User: The target is a tetratricopeptide repeat protein from Fusobacteriaceae: MELLEDSQNVELLRELGAILYYSKRDEEAITIYEKLLKLDSENHNFMAFLGYLHYELEEHSVAVNYFNRALDVAPDSPFIYFLLGNAHSRSGNIMEAIRSYDFAIFLDLDIYTAHLDFAKKYEDMGRKKRALQEYITAYEIDPRDKDIELKINKLKQETA

The starting antibody Fv is: VH: QVQLQESGPGLVKPSETLSLTCSVSGGSIKRDIFTWIRQPPGKGLEWVGYILSRKVTKYNPSLKSRITISVAPSKNHFSLELTSMTAADTAVYYCARINPYYPFSFDYWGQGTLVTVSS VL: DIVMTQSPVSLPVTPGEPASISCNSSQSLLRSDGRTYLDWYLQKPGQSPKLMIYLVSNRDFGVPDRFSGSGSGTDFTLKISRVEAEDVGVYYCMQITRKPLTFGPGTRVDIK

In silico complex, binder last:
Amino acid sequence: MELLEDSQNVELLRELGAILYYSKRDEEAITIYEKLLKLDSENHNFMAFLGYLHYELEEHSVAVNYFNRALDVAPDSPFIYFLLGNAHSRSGNIMEAIRSYDFAIFLDLDIYTAHLDFAKKYEDMGRKKRALQEYITAYEIDPRDKDIELKINKLKQETA
Amino acid sequence: QVQLQESGPGLVKPSETLSLTCSVSGGSIKRDIFTWIRQPPGKGLEWVGYILSRKVTKYNPSLKSRITISVAPSKNHFSLELTSMTAADTAVYYCARINPYYPFSFDYWGQGTLVTVSS
Amino acid sequence: DIVMTQSPVSLPVTPGEPASISCNSSQSLLRSDGRTYLDWYLQKPGQSPKLMIYLVSNRDFGVPDRFSGSGSGTDFTLKISRVEAEDVGVYYCMQITRKPLTFGPGTRVDIK
């Protein structure tokens, strides 16, 4: 009974954190996820999301630290390697970004689709510069999709 | 540079368990991927499995139920155990590093050790 | 499983002449990152295999320029422009695109 109540409290906090993130309230979402990590200190998903929230705040060394901690717990997590690659890429750590993405690919992540999914998410959230960067990366991997090219051109005009 | 060396018995009885160790020098076993490959005499190469970051293993499905690959926590070496040995398991066993920067080519190989299964 | 095949099985070559080895895969070796994960290894008599070519066409450090790799999709070729005595051995292709990792059966290159 007590365990079920704690589990329900954790789920409510996760829902609140997600709402705060989608509302562009990243610092408040961090506070919630720090609470969640105190309640479950070995949860690699909480570590990864904390890393991602710091990444959105351009706090890349903090983000990298959280992603590495998550990978210490779950080293076969291709999506966390993808996030680590994004953080290193934005930091200018080119060799570490390549290594991280290569691990994600080796662990069978569809890296083209991952970039497209992030591009669409950022666009829906109104984060147009982030969306543009993800569409450009996806187009560089596979330039066959003319709809992506049109998205890039539109977003370039909107963020100029 | 990274150097790899296999060690273990050269002779194993049928139905017994093979136990091999690969020692790693000039690199860190903690962050790399290490693999076992075998080659029956006069035949081609067969991937046995790998260990990633001292924890996560992937095994060839053809051998999966018989394989254990592991790392001793305080040592810079990894091991292969292969149970229920038969004559078909007679081979030269190699350890190798899977280098993420190539990406994932086998860039360093041990010298190989012949394991013979005999009655 | 991705099945790798090679031809020919055996290739006797006159010194100084070119050699060409084919490798085929049962499925495309292209991954979602736009790269094709095909390696070539040489196993000289009595030795461990050594990496020669990675990602279809990139020579490993110290591999002579006479070795070149090419191909795409499911069809790959290793060429030696002028075979030398130290090139004798068995050449294996290997794919890294899907687990289990699989090798071709090998092509034995010998001097006539």

Model: Every structure and outcome here is a computed prediction, not a laboratory measurement.

User: Numbering each chain sequentially, is binding gained or reduced with heavy Ser53Arg?

Model: Neither; predicted binding is about unchanged. In CDR-H2, the serine rests against target Pro75. Arginine keeps that contact and adds a salt bridge to target Asp72 and a hydrogen bond to target Tyr81. Losses elsewhere may offset this, including the hydrogen bond from light Ser32 to the backbone of target Ile111. The starting design remains the template, the best so far, on which the next step builds.

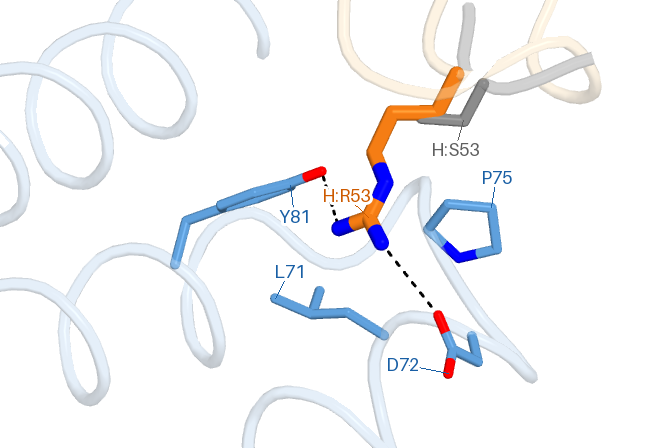
Heavy Ser53Arg, with the old side chain gray, the new one orange, and target Leu71, Asp72, Pro75 and Tyr81 blue. Each close-up shows one of several predicted models, with close polar atoms joined by dashes; only those that persist from model to model count as bonds in the text.

User: Does heavy Val56Ala with light Ser32Lys/Arg35Ile cost us anything in binding?

Model: Yes, some predicted binding is lost, so the template stays. Heavy Ala56 still touches target Pro75 and Asp76. In CDR-L1, however, Lys32 lacks serine's hydrogen bonds to the backbone of target Leu109 and Ile111, and Ile35 gives up arginine's salt bridge to target Asp102. These polar losses are plausible causes, though no substitution is isolated.

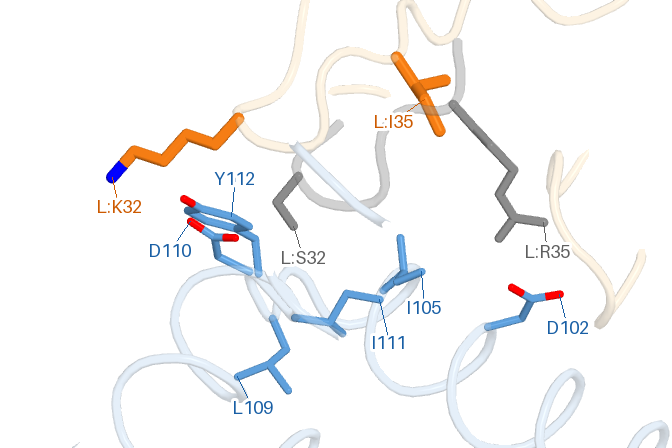
Light Ser32Lys/Arg35Ile with target Asp102, Ile105 and Leu109 through Tyr112.

User: Any binding benefit from heavy Ile29Asn?

Model: Yes, a predicted benefit, and Asn29 enters the template. Neither side chain at this CDR-H1 position makes steady contact with the target, so the contacts don't explain the gain.

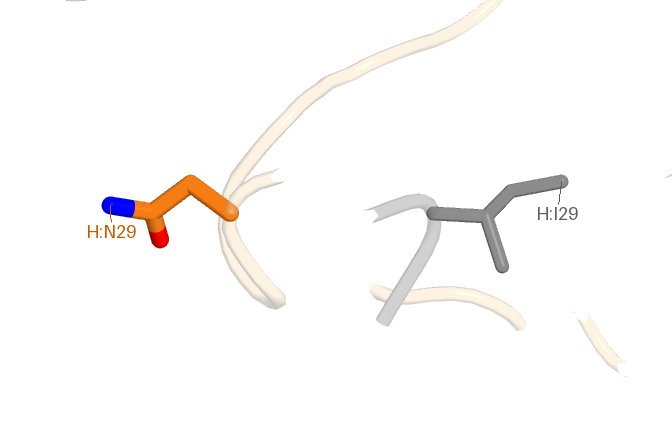
Heavy Ile29Asn, with the old binder laid onto the new pose and no target residue close enough to draw.

User: Is binding gained or reduced with heavy Leu52Pro?

Model: Greatly reduced in the prediction, and the template keeps leucine. This CDR-H2 residue only grazes target Pro75, Phe103 and Leu107. With proline, the antibody cannot be placed reliably, leaving no new contacts to compare. Proline restricts the backbone and removes its amide hydrogen, so it may distort the loop.

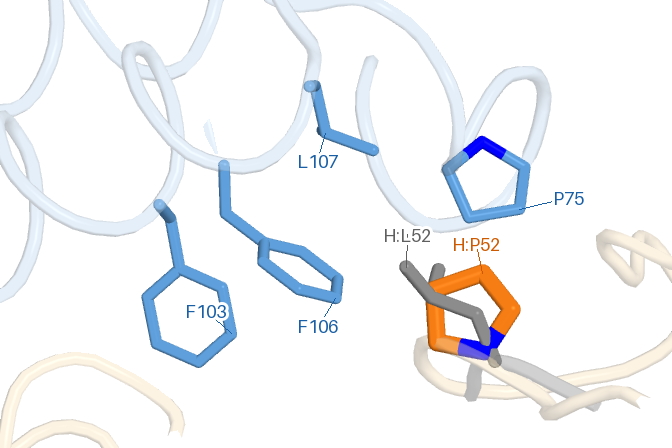
Heavy Leu52Pro with target Pro75, Phe103, Phe106 and Leu107.

User: Does heavy Leu52His cost us anything?

Model: Yes, modelled binding weakens, and leucine stays again. Histidine makes fuller contact with target Phe103 and Leu107, but in CDR-H3, heavy Pro103 loses target Asp102 and heavy Phe104 loses target Phe103. A polar ring may be a poor match for these hydrophobic neighbours, even when it reaches them.

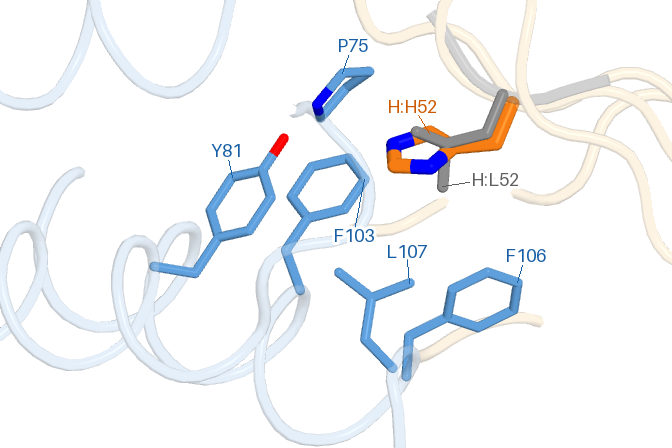
Heavy Leu52His with target Pro75, Tyr81, Phe103, Phe106 and Leu107.

User: Any benefit from heavy Ser53Thr/Tyr101Trp with light Ser32Leu?

Model: None. It's a large predicted liability and isn't kept. Heavy Thr53 and Trp101 preserve the contacts with target Pro75 and Arg99, respectively. Light Leu32 loses serine's hydrogen bonds to the target backbone and merely brushes target Tyr112 and Ile141, while light Arg31 loses its salt bridge to target Asp108. Disruption of CDR-L1 seems likely to matter, but the heavy substitutions may contribute.

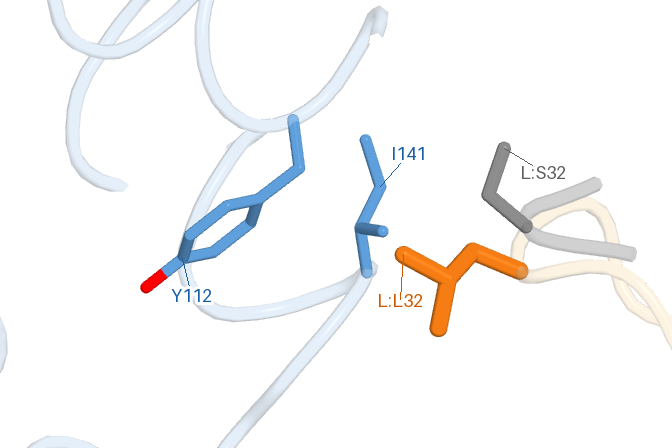
Light Ser32Leu near target Tyr112 and Ile141, with the old binder laid onto the new pose.

User: Is binding gained or reduced with heavy Phe104Leu?

Model: Reduced, by the prediction, so the template is unchanged. The CDR-H3 phenylalanine spans Asp102, Phe103 and Phe106 on a target helix. Leucine reaches only target Phe106, and heavy Pro103 also loses target Asp102. In this setting, the smaller side chain appears to cover too little of the helix.

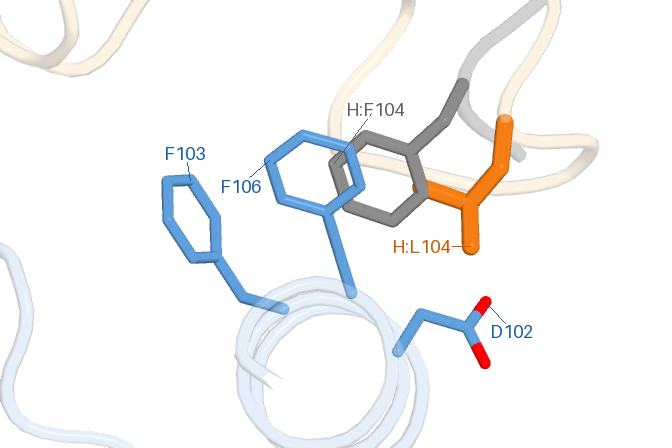
Heavy Phe104Leu with target Asp102, Phe103 and Phe106.

User: Does heavy Ser53Phe with light Ser32Asn/Gly34Ala cost us any binding?

Model: Yes, computed binding falls, and the set is dropped. Heavy Phe53 extends the contact with target Pro75 to target Tyr81 and Phe103, while light Ala34, like glycine, only skims target Ile141. Light Asn32 hydrogen-bonds to target Asp110 instead of the backbone of target Leu109 and Ile111. That may be a poor exchange, although this step cannot assign the blame.

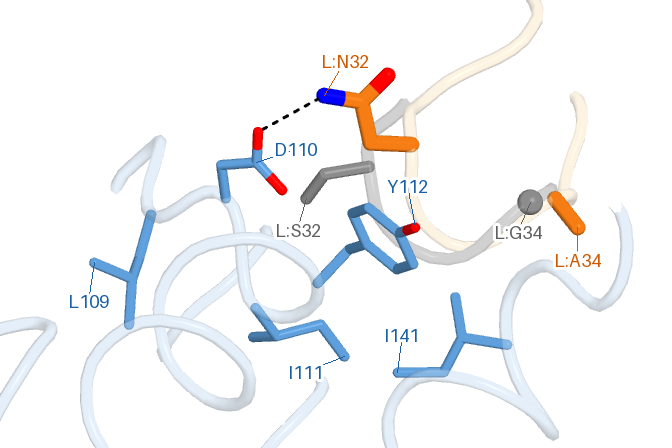
Light Ser32Asn/Gly34Ala with target Leu109 through Tyr112 and Ile141.

User: Any binding benefit from heavy Lys55Gly?

Model: None. It's a predicted liability, so lysine stays. In CDR-H2, it hydrogen-bonds to the backbone of target Asp72 and Val73 and lies against target Pro75. Glycine makes no lasting contact, and heavy Ser53 also loses target Pro75. Helix ends expose carbonyl oxygens, which probably suit lysine's positive tip.

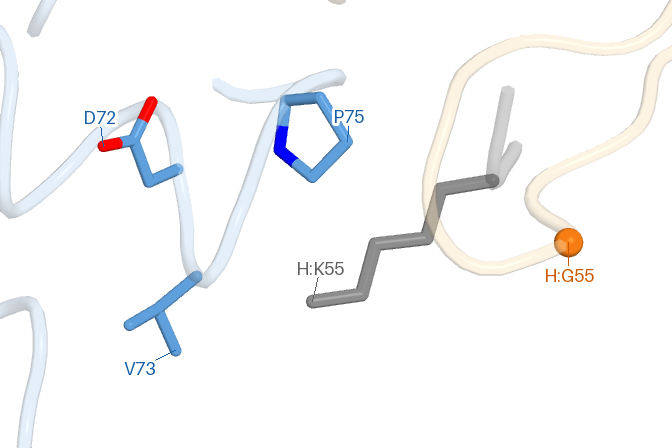
Heavy Lys55Gly with target Asp72, Val73 and Pro75.

User: Is binding gained or reduced with heavy Leu52Phe/Arg54Asn/Phe104Leu?

Model: Gained, in the prediction, and all three join the template. Where leucine made only glancing contact, heavy Phe52 settles against target Pro75, Asp76 and Leu107. Heavy Asn54 replaces an arginine with no steady partner, touching target Pro75 and hydrogen-bonding to target Asp76. Heavy Leu104 now reaches target Asp102, Phe103 and Phe106, as phenylalanine did. Since Phe104Leu alone is unfavorable, the CDR-H2 substitutions may either outweigh its cost or help it fit, but neither can be credited separately.

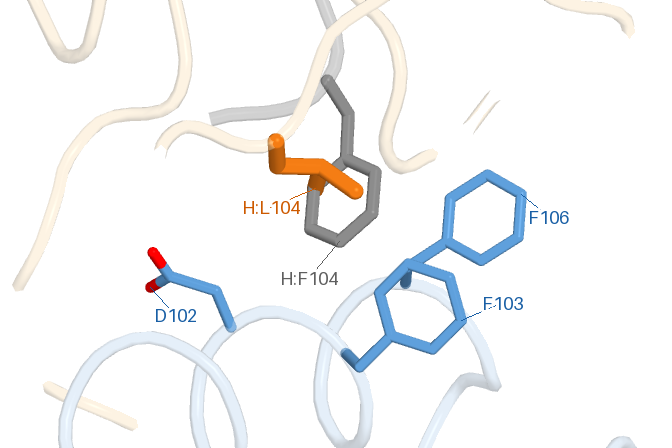
Heavy Phe104Leu within the combined substitution, with target Asp102, Phe103 and Phe106.

User: Does heavy Pro100Gly cost us anything?

Model: Yes, predicted binding drops, and proline is retained. In the template, this CDR-H3 residue sits against target Tyr81. Glycine only brushes target Arg99 and Phe103, while heavy Ile98 loses target Phe103 and light Thr97 loses target Ile105. The ring may both supply contact surface and steady the loop.

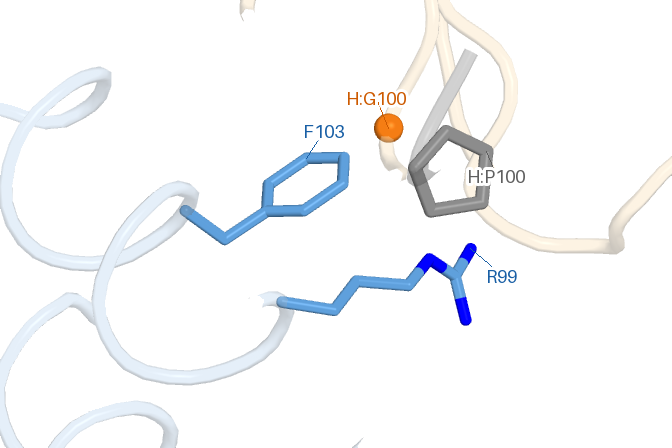
Heavy Pro100Gly near target Arg99 and Phe103, with the old binder laid onto the new pose.

User: Any benefit from heavy Arg31Asn?

Model: None. It's a severe liability in the prediction, so arginine stays. From CDR-H1, it forms a salt bridge with target Asp72, hydrogen-bonds to target Asn68 and lies along target Leu71 and Pro75. Asparagine touches target Phe103 instead, the pose shifts, and heavy Asn54 loses target Pro75 and Asp76. Arginine's reach and charge probably help hold the heavy chain in position.

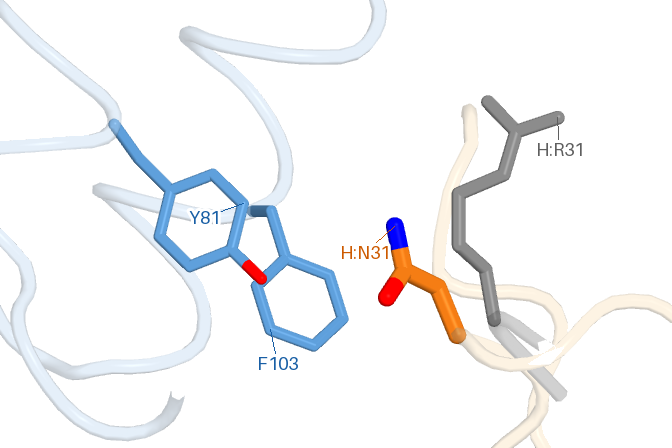
Heavy Arg31Asn near target Tyr81 and Phe103, with the old binder laid onto the new pose.

User: Is binding gained or reduced with light Leu30Val?

Model: Gained, as modelled, and valine is carried forward. Neither residue at this CDR-L1 position steadily touches the target. Elsewhere, heavy Arg31 gains a hydrogen bond to the backbone of target Asn68 but loses close packing against that residue and target Pro75, and heavy Ile33 loses target Phe103. These mixed, indirect changes don't clearly explain the gain.

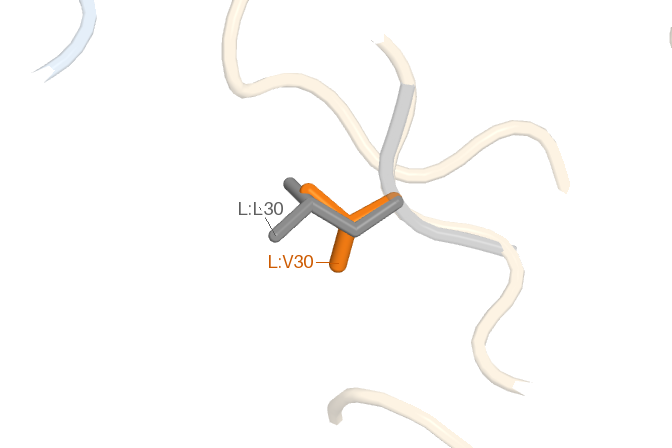
Light Leu30Val, with no target residue close enough to draw.

User: Does light Asp33Asn cost us anything in binding?

Model: Yes, binding is predicted to weaken, and the template keeps aspartate. Both residues touch target Ile105 and Ile111 from CDR-L1. Asparagine removes a negative charge close to target Asp102, which would ordinarily seem helpful, so the contacts don't account for the loss.

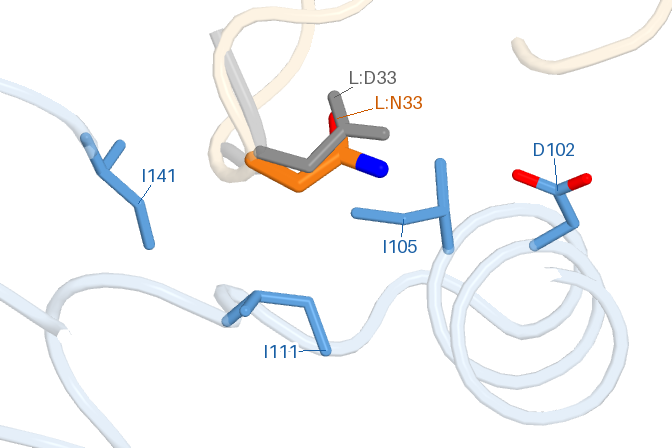
Light Asp33Asn with target Asp102, Ile105, Ile111 and Ile141.

User: Which design is best overall?

Model: The one carrying heavy Ile29Asn/Leu52Phe/Arg54Asn/Phe104Leu and light Leu30Val. It is predicted to bind far better than the start, with a confidently modelled interface. Its sequence is: VH: QVQLQESGPGLVKPSETLSLTCSVSGGSNKRDIFTWIRQPPGKGLEWVGYIFSNKVTKYNPSLKSRITISVAPSKNHFSLELTSMTAADTAVYYCARINPYYPLSFDYWGQGTLVTVSS VL: DIVMTQSPVSLPVTPGEPASISCNSSQSLVRSDGRTYLDWYLQKPGQSPKLMIYLVSNRDFGVPDRFSGSGSGTDFTLKISRVEAEDVGVYYCMQITRKPLTFGPGTRVDIK

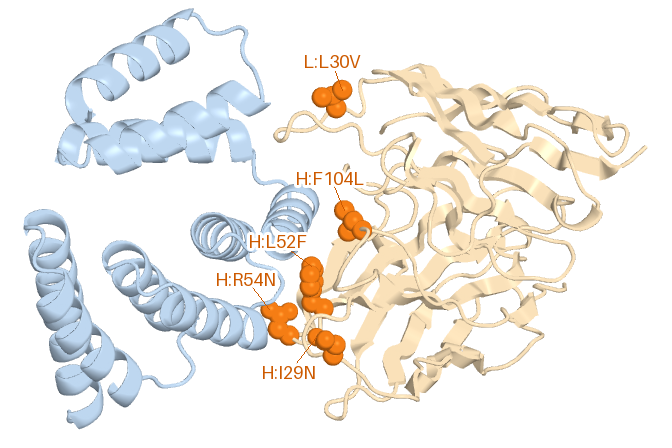
The whole final complex, with the target pale blue, the binder pale orange, and side chains that differ from the start as orange spheres.

User: What does this target want from a binder?

Model: The predictions favor a hydrophobic center flanked by polar anchors. Heavy Ile33, Tyr50, Ile98 and Leu104 and light Ile96 gather around target Phe106, while heavy Phe52 covers target Pro75 and Leu107. Heavy Phe52 and Leu104 are favored as a set with heavy Asn54, which hydrogen-bonds to target Asp76.

On one flank, they favor a long, positive side chain at heavy position 31 for target Asn68 and Asp72. On the other, they favor small, polar light Ser32 against the target backbone and positive light Arg35 beside target Asp102, though replacements for these appear only in combinations.

They argue against proline or histidine at heavy 52, glycine at heavy 55 or 100, asparagine at heavy 31 or light 33, and heavy Phe104Leu alone. They also favor heavy Asn29 and light Val30, so loop positions without steady target contact deserve attention too.